How can a nanobody grip helices whose greasy side chains lie among charged and polar ones, covering the former without stranding the latter away from water? That is the problem at this site on the phage-related minor tail protein of Mannheimia haemolytica. All structures and binding outcomes here are computational estimates, and none has been measured.

Target: MATGASSEDMAKIAISSMQQFGIKEEDIGRALDMAVAAGQAGSFELAYMASWLPQQMAAAKQAGLSSIEGFERLLIANQQARVTAGTSDEAGNNLVNLLGKITAKETNERFKNIEYKSVEDQT

Starting nanobody: QVQLQESGGGLVQAGGSLRLSCAASGNIRSFNAVGWYRQAPGKEREFVAGILLSTPLYADSVKGRFTISRDNAKNTVYLQMNSLKPEDTAVYYCAALRADEDPGYWGQGTQVTVSS

This is the structural model for those sequences.
């Protein structure tokens, strides 16, 4: 199946993976092959990866993801997010929000009221 | 509508293992992320491990030593902690999170103390 991605999309993914996840030049081909395969196997297409991965990798880096292994995990997460979302943009944005919430900095500041929700909700 | 309850904490010697459990009273599968955080005295709460949708995530400090898993039939999330170090001493909290604007749900915490 031919990819739906432009050379510009592939370049954005490559540059971002190097900048954010420290993926070395020698591994970029493999990282791009992973992205193409994920887009072919799932509903989160490569063009949307180009739109969302740069921001997602920045957030995921804060959660301890890096390298080619972390990149693969992020690709999988986008495909899972697409299953429950109505659009690829919604999926991409939802994942950014989840990554932001799971990090210690945002969690400490944004969830100061969270611990009481489970008590109220059970009643 | 979800209550989270951690268990499995305790005192353990360095190099030992513990398995933490987080039992949910509601449907844990309705959340986009579930995970574990810890807070040592005088420190900020930090991320330890989580399952984002179906993908496990680990903080660098615990990679290779901790394993997160989920048993959907028992509505429970587990954290297997091996090769424990004194710096792992903290109160460990379970959390369930959604992408939307709603606040997440947090357990009460369970103490893990690792003696040298």
């Amino acid at each position: 199946m031919a990819t739906g991605a432009s050379s510009e999309d592939m370049a954005k993914i490559a540059i971002s993976s190097m900048q954010q996840f420290g993926i070395k030049e020698e591994d970029i081909g493999r990282a791009l092959d992973m992205a193409v395969a994920a887009g072919q196997a799932g509903s989160f297409e490569l063009a949307y990866m180009a739109s969302w991965l740069p921001q997602q990798m920045a957030a995921a880096k804060q959660a301890g993801l890096s390298s080619i292994e972390g990149f693969e995990r992020l690709l999988i997460a986008n495909q899972q997010a697409r299953v429950t979302a109505g659009t690829s943009d919604e999926a991409g944005n939802n994942l950014v929000n989840l990554l932001g919430k799971i990090t210690a900095k945002e969690t400490n500041e944004r969830f100061k009221n969270i611990e009481y929700k489970s008590v109220e909700d059970q009643t | 509508q979800v209550q989270l309850q951690e268990s499995g904490g305790g005192l353990v010697q360095a190099g030992g293992s513990l398995r933490l459990s987080c039992a949910a009273s509601g449907n844990i599968r309705s959340f986009n992320a579930v995970g574990w955080y810890r807070q040592a005295p005088g420190k900020e709460r930090e991320f330890v491990a989580g399952i984002l949708l179906s993908t496990p995530l680990y903080a660098d400090s615990v990679k290779g030593r901790f394993t997160i898993s989920r048993d959907n039939a028992k509505n429970t999330v587990y954290l297997q902690m091996n090769s424990l170090k004194p710096e792992d001493t903290a109160v460990y909290y379970c959390a369930a999170l959604r992408a939307d604007e709603d606040p997440g749900y947090w357990g009460q915490g369970t103490q893990v103390t690792v003696s040298s």

Numbering is sequential along each chain rather than by an antibody scheme. Edited residues always belong to the binder, and the parent is the best design so far.

## Design 1: position 99

Ala99 in CDR3 touches target Asn94 and Leu98 and makes a backbone hydrogen bond to target Lys101. Would ordering p.Ala99Leu be expected to give a better binder?

Result: Yes, a better predicted binder, which becomes the parent. Leucine also reaches target Asn97, and the added coverage may outweigh the hydrogen bonds lost as the binder repositions.

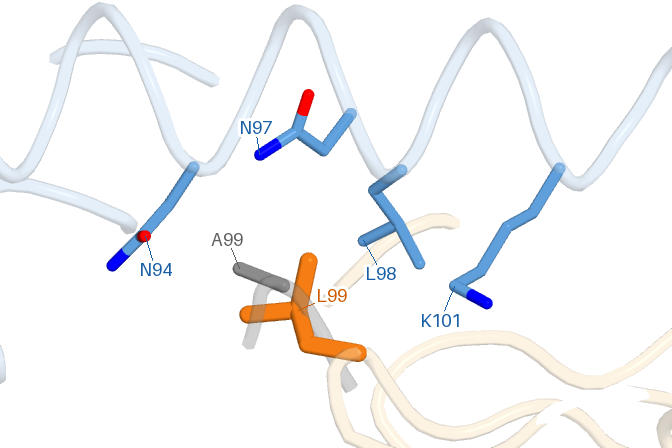
p.Ala99Leu, old side chain gray and new orange, with target Asn94, Asn97, Leu98 and Lys101 in blue. In every panel, a dashed line is a polar contact in that particular model; the description keeps to bonds found in a majority of the models.

## Design 2: CDR2 and CDR3

Pro56 grazes target Arg73, Leu57 contacts target Leu65, Arg98 brushes target Lys101, and Asp102 forms a salt bridge with that lysine. Would p.Pro56Leu + p.Leu57Ile + p.Arg98Lys + p.Asp102Ser be expected to bind less well than the parent?

Result: Yes, binding is predicted to be much weaker. No reliable complex emerges, so lost proline rigidity and the missing salt bridge are only suspects.

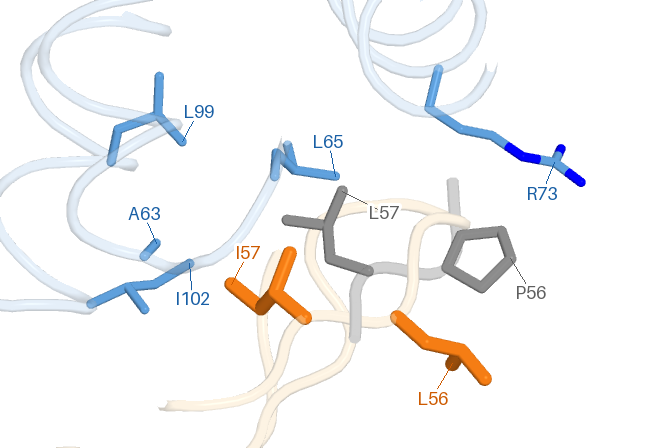
p.Leu57Ile and p.Pro56Leu near target Ala63, Leu65 and Arg73.

## Design 3: position 102

Asp102 pairs with target Lys101. Is binding predicted to be better or worse after p.Asp102Arg?

Result: Far worse, apparently. The binder moves and arginine only skims the lysine. Replacing opposite charges with like ones probably costs more than new backbone hydrogen bonds repay.

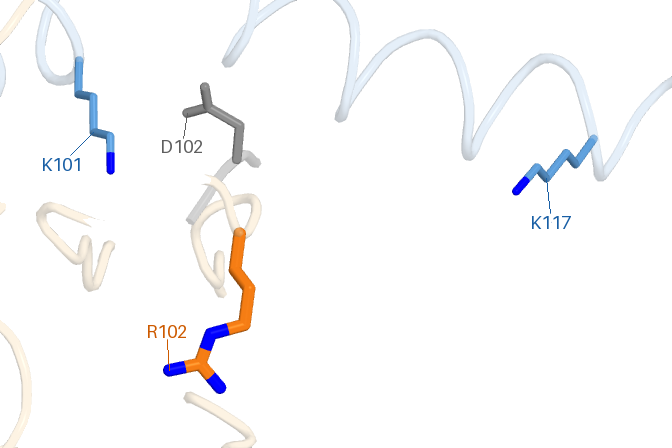
p.Asp102Arg with target Lys101 and Lys117.

## Design 4: CDR1 and CDR2

Gly26 has no lasting contact, Leu52 in CDR2 rests against target Leu95, Leu98 and Leu99, and Leu57 meets target Leu65. Does p.Gly26Ile + p.Leu52Arg + p.Leu57Pro compromise predicted binding?

Result: Yes, severely. The binder cannot be placed with confidence. A charge among leucines is a plausible cause, though proline could also distort the loop.

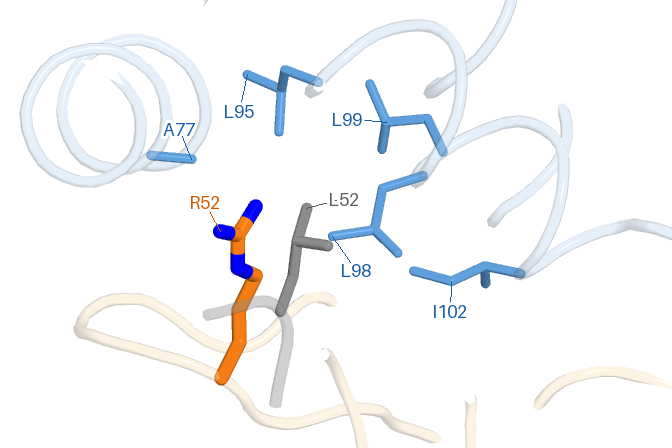
p.Leu52Arg, laid onto the parent's pose, with target Leu95, Leu98 and Leu99.

## Design 5: positions 52, 53, 102 and 103

Leu52 touches target Leu95, Leu98 and Leu99, and Leu53 touches target Gln80, Ala81 and Leu98. Asp102 pairs with target Lys101, while Pro103 is free. Consider p.Leu52Phe + p.Leu53Phe + p.Asp102Arg + p.Pro103Tyr. Does it raise, lower or preserve predicted binding?

Result: It raises it, giving a new parent. In an altered pose, Phe52 adds target Leu74 and Ala77, and Phe53 meets target Ala77, Gln80 and Leu95. Arg102 hydrogen-bonds through backbone to target Arg110, and Tyr103 reaches target Ile114. Broader hydrophobic contact may explain why arginine, costly alone, is accommodated here.

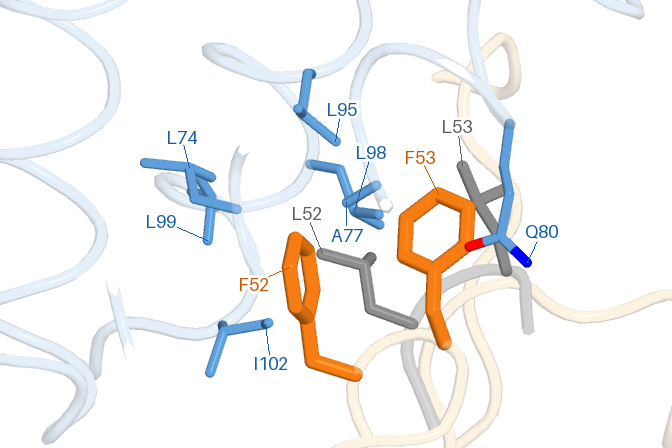
p.Leu52Phe and p.Leu53Phe with target Leu74, Ala77, Gln80 and Leu95.

## Design 6: positions 55, 97, 102 and 103

Thr55 touches target Arg73, Leu97 touches target Leu98 and Lys101, Arg102 bonds to target Arg110, and Tyr103 meets target Ile114. Does p.Thr55Asp + p.Leu97Ile + p.Arg102Ser + p.Tyr103Trp improve the modelled fit?

Result: No, predicted binding worsens greatly. Asp55 gains a salt bridge to target Arg73, Ser102 loses the hydrogen bond, and the others keep their partners. An exposed ion pair may earn little, but no single culprit is identifiable.

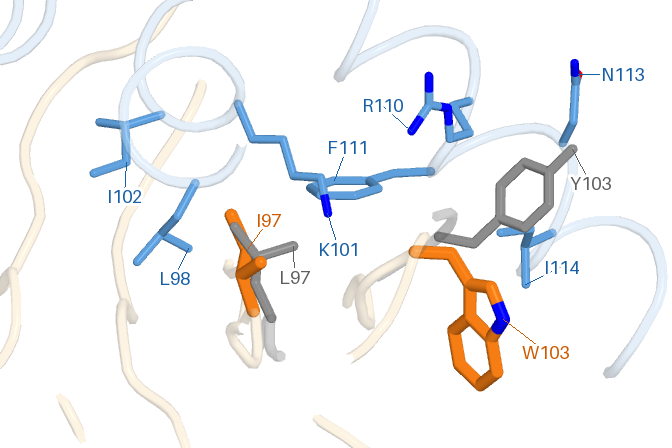
p.Leu97Ile and p.Tyr103Trp with target Leu98, Lys101 and Ile114.

## Design 7: position 55

Thr55 lies against target Arg73. Would ordering p.Thr55Val be expected to improve on the parent?

Result: No, it is a much worse predicted binder. Valine keeps that contact and Phe53 gains target Leu98, so the contacts do not explain the drop.

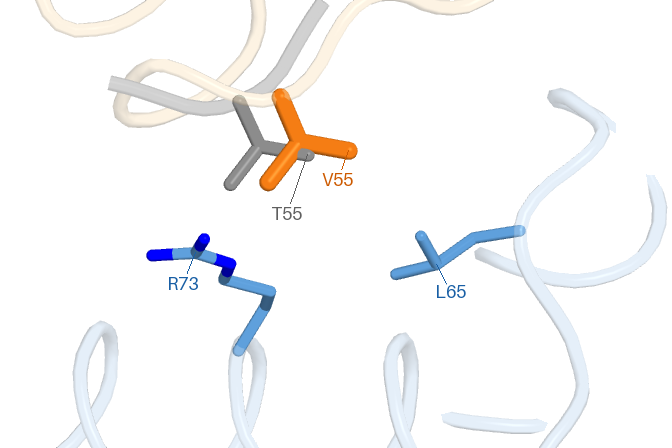
p.Thr55Val with target Leu65 and Arg73.

## Design 8: positions 52, 57 and 98

Phe52 contacts target Leu74, Ala77, Leu95, Leu98 and Leu99. Leu57 touches target Leu65, and Arg98 makes a backbone hydrogen bond to target Lys101. Would p.Phe52Trp + p.Leu57Ile + p.Arg98Thr be expected to bind less well than the parent?

Result: Yes, binding is expected to be far weaker. Trp52 trades target Leu98 for Leu65, Ile57 adds target Ala63, and Thr98 loses the hydrogen bond. That loss or the bulkier ring could be responsible.

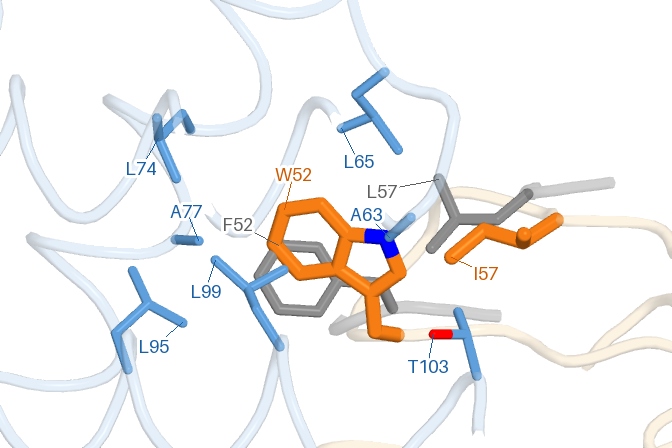
p.Phe52Trp and p.Leu57Ile with target Ala63, Leu65, Leu74 and Leu95.

## Design 9: positions 52, 53, 99 and 103

Phe52 sits among the target leucines, and Phe53 touches target Ala77, Gln80 and Leu95. Leu99 covers target Ala81, Asn94, Leu95 and Leu98, and Tyr103 meets target Ile114. Is binding predicted to be better or worse after p.Phe52Trp + p.Phe53Leu + p.Leu99Met + p.Tyr103Trp?

Result: Much worse. The binder resettles, with Trp52 reaching further and Met99 keeping the same partners. Leu53 retains only target Ala77 and Trp103 disengages, losses that may outweigh the wider reach.

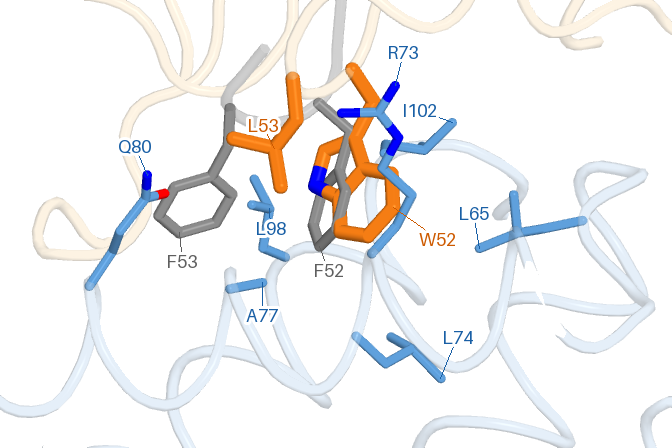
p.Phe52Trp and p.Phe53Leu with target Leu65, Arg73, Ala77 and Gln80.

## Design 10: positions 32, 53, 97 and 105

Asn32 grazes target Leu98, and Tyr105 grazes target Ile114. Phe53 contacts target Ala77, Gln80 and Leu95, and Leu97 contacts target Leu98 and Lys101. Does p.Asn32Ala + p.Phe53Tyr + p.Leu97Tyr + p.Tyr105Ile compromise predicted binding?

Result: Yes, badly. Tyr53 loses target Leu95, Tyr97 loses target Lys101, and Ile105 falls out of contact. The hydroxyl at 53 may suit its greasy surroundings poorly, though it is not tested alone.

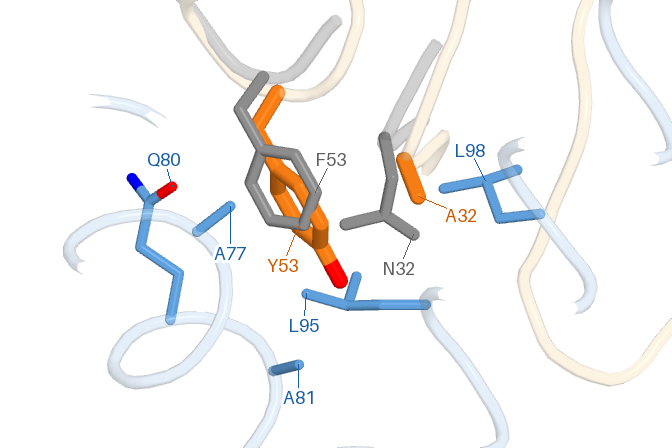
p.Phe53Tyr and p.Asn32Ala with target Ala77, Gln80, Leu95 and Leu98.

## Design 11: position 52 and CDR3

Phe52 nestles among the target leucines, Leu97 touches target Leu98 and Lys101, and Gly104 and Tyr105 skim target Ile114. Consider p.Phe52Ser + p.Leu97Phe + p.Gly104Ser + p.Tyr105Ile. Does it raise, lower or preserve predicted binding?

Result: It lowers it sharply, leaving no trustworthy arrangement. Small, polar serine at 52 would plausibly leave the leucines uncovered.

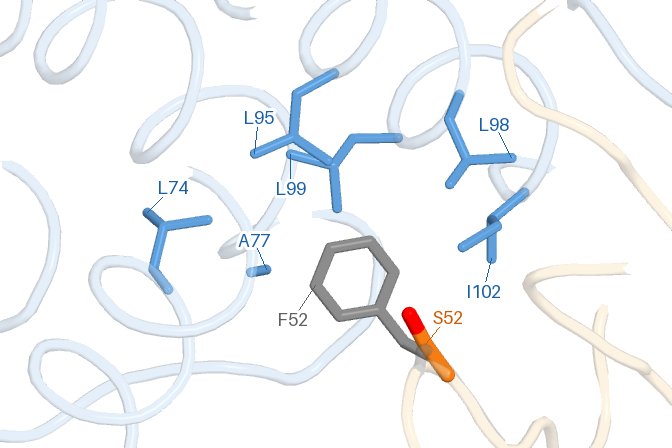
p.Phe52Ser, laid onto the parent's pose, with target Leu74, Leu95, Leu98 and Leu99.

## Design 12: positions 32, 53 and 99

Asn32 brushes target Leu98, Phe53 contacts target Ala77, Gln80 and Leu95, and Leu99 covers target Ala81, Asn94, Leu95 and Leu98. Does p.Asn32Asp + p.Phe53Trp + p.Leu99Ala improve the modelled fit?

Result: Yes, predicted binding improves, and this becomes the parent. As the binder reseats, Trp53 takes over the surface that Leu99 covered. Ala99 regains its backbone bond to target Lys101, and Asp32 settles against target Leu98. Shrinking one side chain may make room for the other.

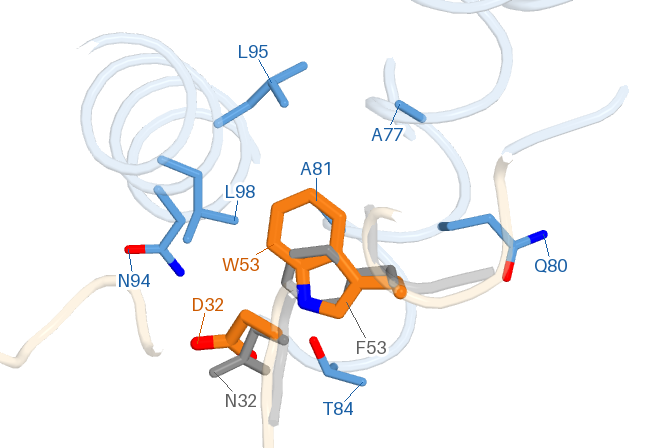
p.Phe53Trp and p.Asn32Asp, the old binder laid onto the new pose, with target Ala81, Asn94, Leu95 and Leu98.

## Design 13: position 53

Trp53 touches target Ala81, Asn94, Leu95 and Leu98. Would ordering p.Trp53Phe be expected to give a better binder?

Result: No, an equivalent predicted binder, so the parent stays. Phenylalanine exchanges target Asn94 for Gln80 and keeps the hydrophobic partners. Tryptophan alone therefore seems not to explain the previous gain.

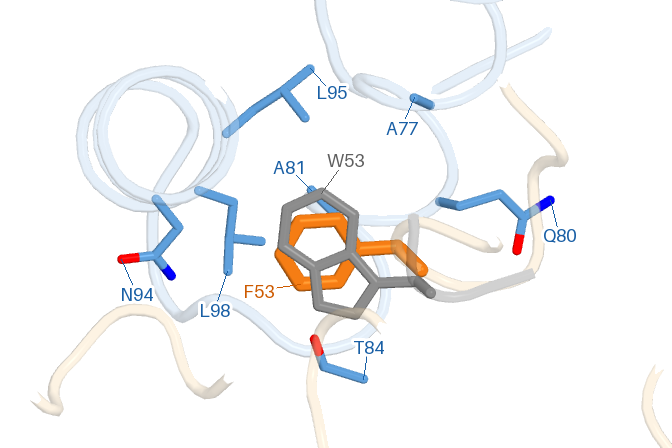
p.Trp53Phe with target Gln80, Ala81, Asn94, Leu95 and Leu98.

## Design 14: positions 52, 53, 102 and 103

Phe52 contacts target Leu95, Leu98, Leu99 and Ile102, and Trp53 spans target Ala81, Asn94, Leu95 and Leu98. Arg102 and Tyr103 skim target Glu106, the arginine also grazing target Lys101. Would p.Phe52Leu + p.Trp53Leu + p.Arg102Glu + p.Tyr103Pro be expected to bind less well than the parent?

Result: Yes, predicted binding is much weaker. Leu52 keeps its partners and Glu102 forms a salt bridge with target Lys101. However, Leu53 misses target Leu95 and Leu98, and contacts elsewhere vanish, suggesting that the ion pair cannot replace hydrophobic coverage.

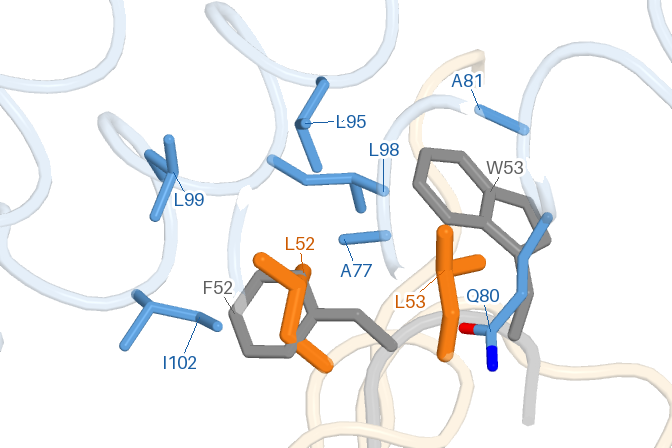
p.Trp53Leu and p.Phe52Leu with target Ala77, Gln80, Leu95 and Leu98.

## Design 15: position 55

Thr55 now touches target Arg73, Ile76 and Ala77. Is binding predicted to be better or worse after p.Thr55Val on this parent?

Result: Neither, it should be similar, and the parent stays. Valine keeps those neighbors and adds target Gln80. The more hydrophobic setting may be why this edit is tolerated now, unlike in design 7.

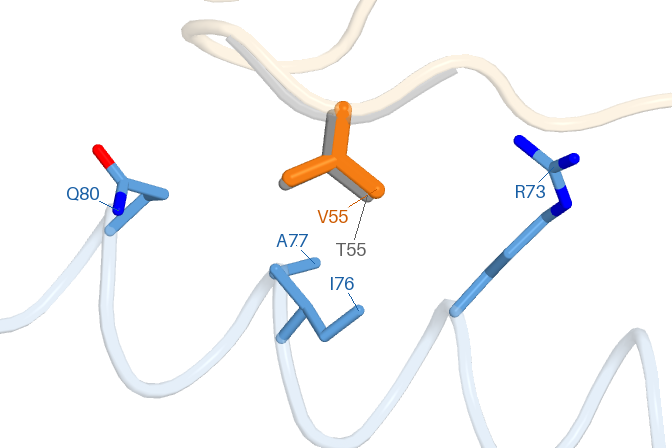
p.Thr55Val with target Arg73, Ile76, Ala77 and Gln80.

## Design 16: positions 32, 52 and 105

Asp32 touches target Leu98, Phe52 lies against the target leucines and Ile102, and Tyr105 grazes target Ile114. Does p.Asp32Asn + p.Phe52Asn + p.Tyr105Phe compromise predicted binding?

Result: Yes, heavily, and no dependable complex is found. Polar Asn52 is the likeliest cause, since earlier parents tolerate Asn32 and the edit at 105 is mild.

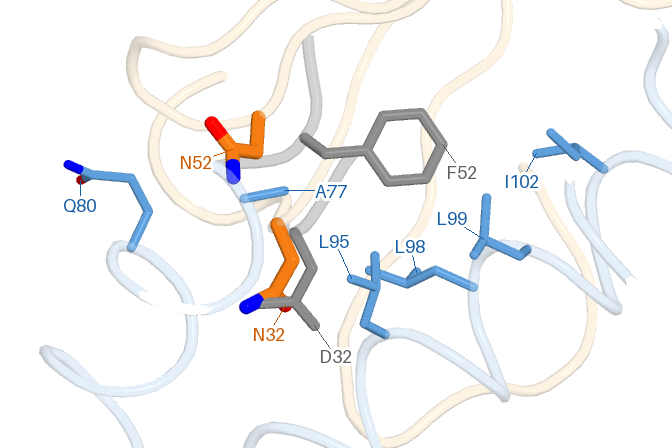
p.Phe52Asn and p.Asp32Asn, laid onto the parent's pose, with target Leu95, Leu98, Leu99 and Ile102.

## Design 17: position 54

Ser54 hydrogen-bonds to target Gln80. Consider p.Ser54Thr. Does it raise, lower or preserve predicted binding?

Result: It preserves it, and the parent stays. Threonine keeps the hydroxyl and the bond, and its extra methyl apparently matters little.

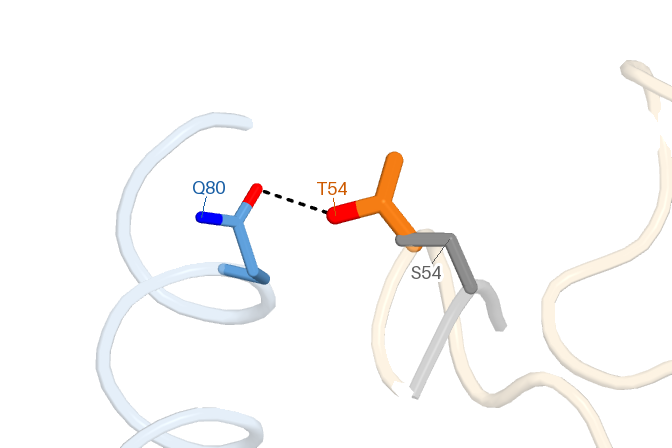
p.Ser54Thr with target Gln80.

## What the target wants

The best overall is design 12, predicted to bind far better than the start, with a confidently modelled interface. Its net edits are p.Asn32Asp + p.Leu52Phe + p.Leu53Trp + p.Asp102Arg + p.Pro103Tyr.

Final nanobody: QVQLQESGGGLVQAGGSLRLSCAASGNIRSFDAVGWYRQAPGKEREFVAGIFWSTPLYADSVKGRFTISRDNAKNTVYLQMNSLKPEDTAVYYCAALRADERYGYWGQGTQVTVSS

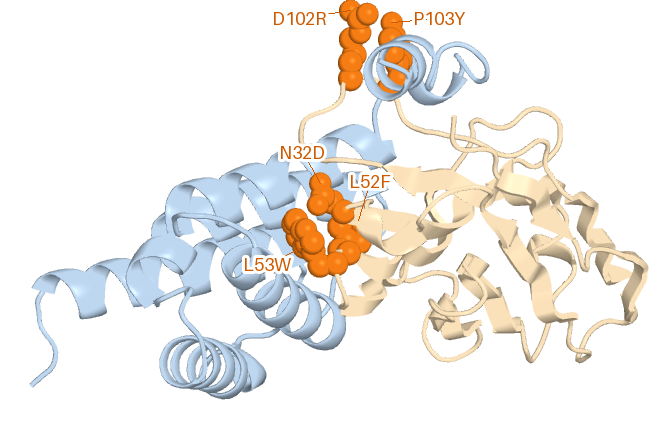
The final complex, target pale blue and binder pale orange, with side chains that differ from the start as orange spheres.

The predictions favor an aromatic pair in CDR2 covering the target's hydrophobic patch around Leu95, Leu98 and Leu99: phenylalanine at binder position 52, and tryptophan or phenylalanine at 53. Alanine at 99 accompanies them, bonding through backbone to target Lys101. Serine or threonine at 54 supplies a hydroxyl for target Gln80, while threonine at 55 is more dependable than valine. Binder Leu57 and framework Phe47 cover target Leu65, and framework Tyr37 and Glu44 add polar links to target Ile102 and Lys105.

The predictions argue against polar or charged residues at 52, tryptophan there, and a return to leucine at 53, although each appears only alongside other edits. They also discourage giving up hydrophobic coverage for a salt bridge, or assuming that an edit at 55 or 102 transfers from one parent to another.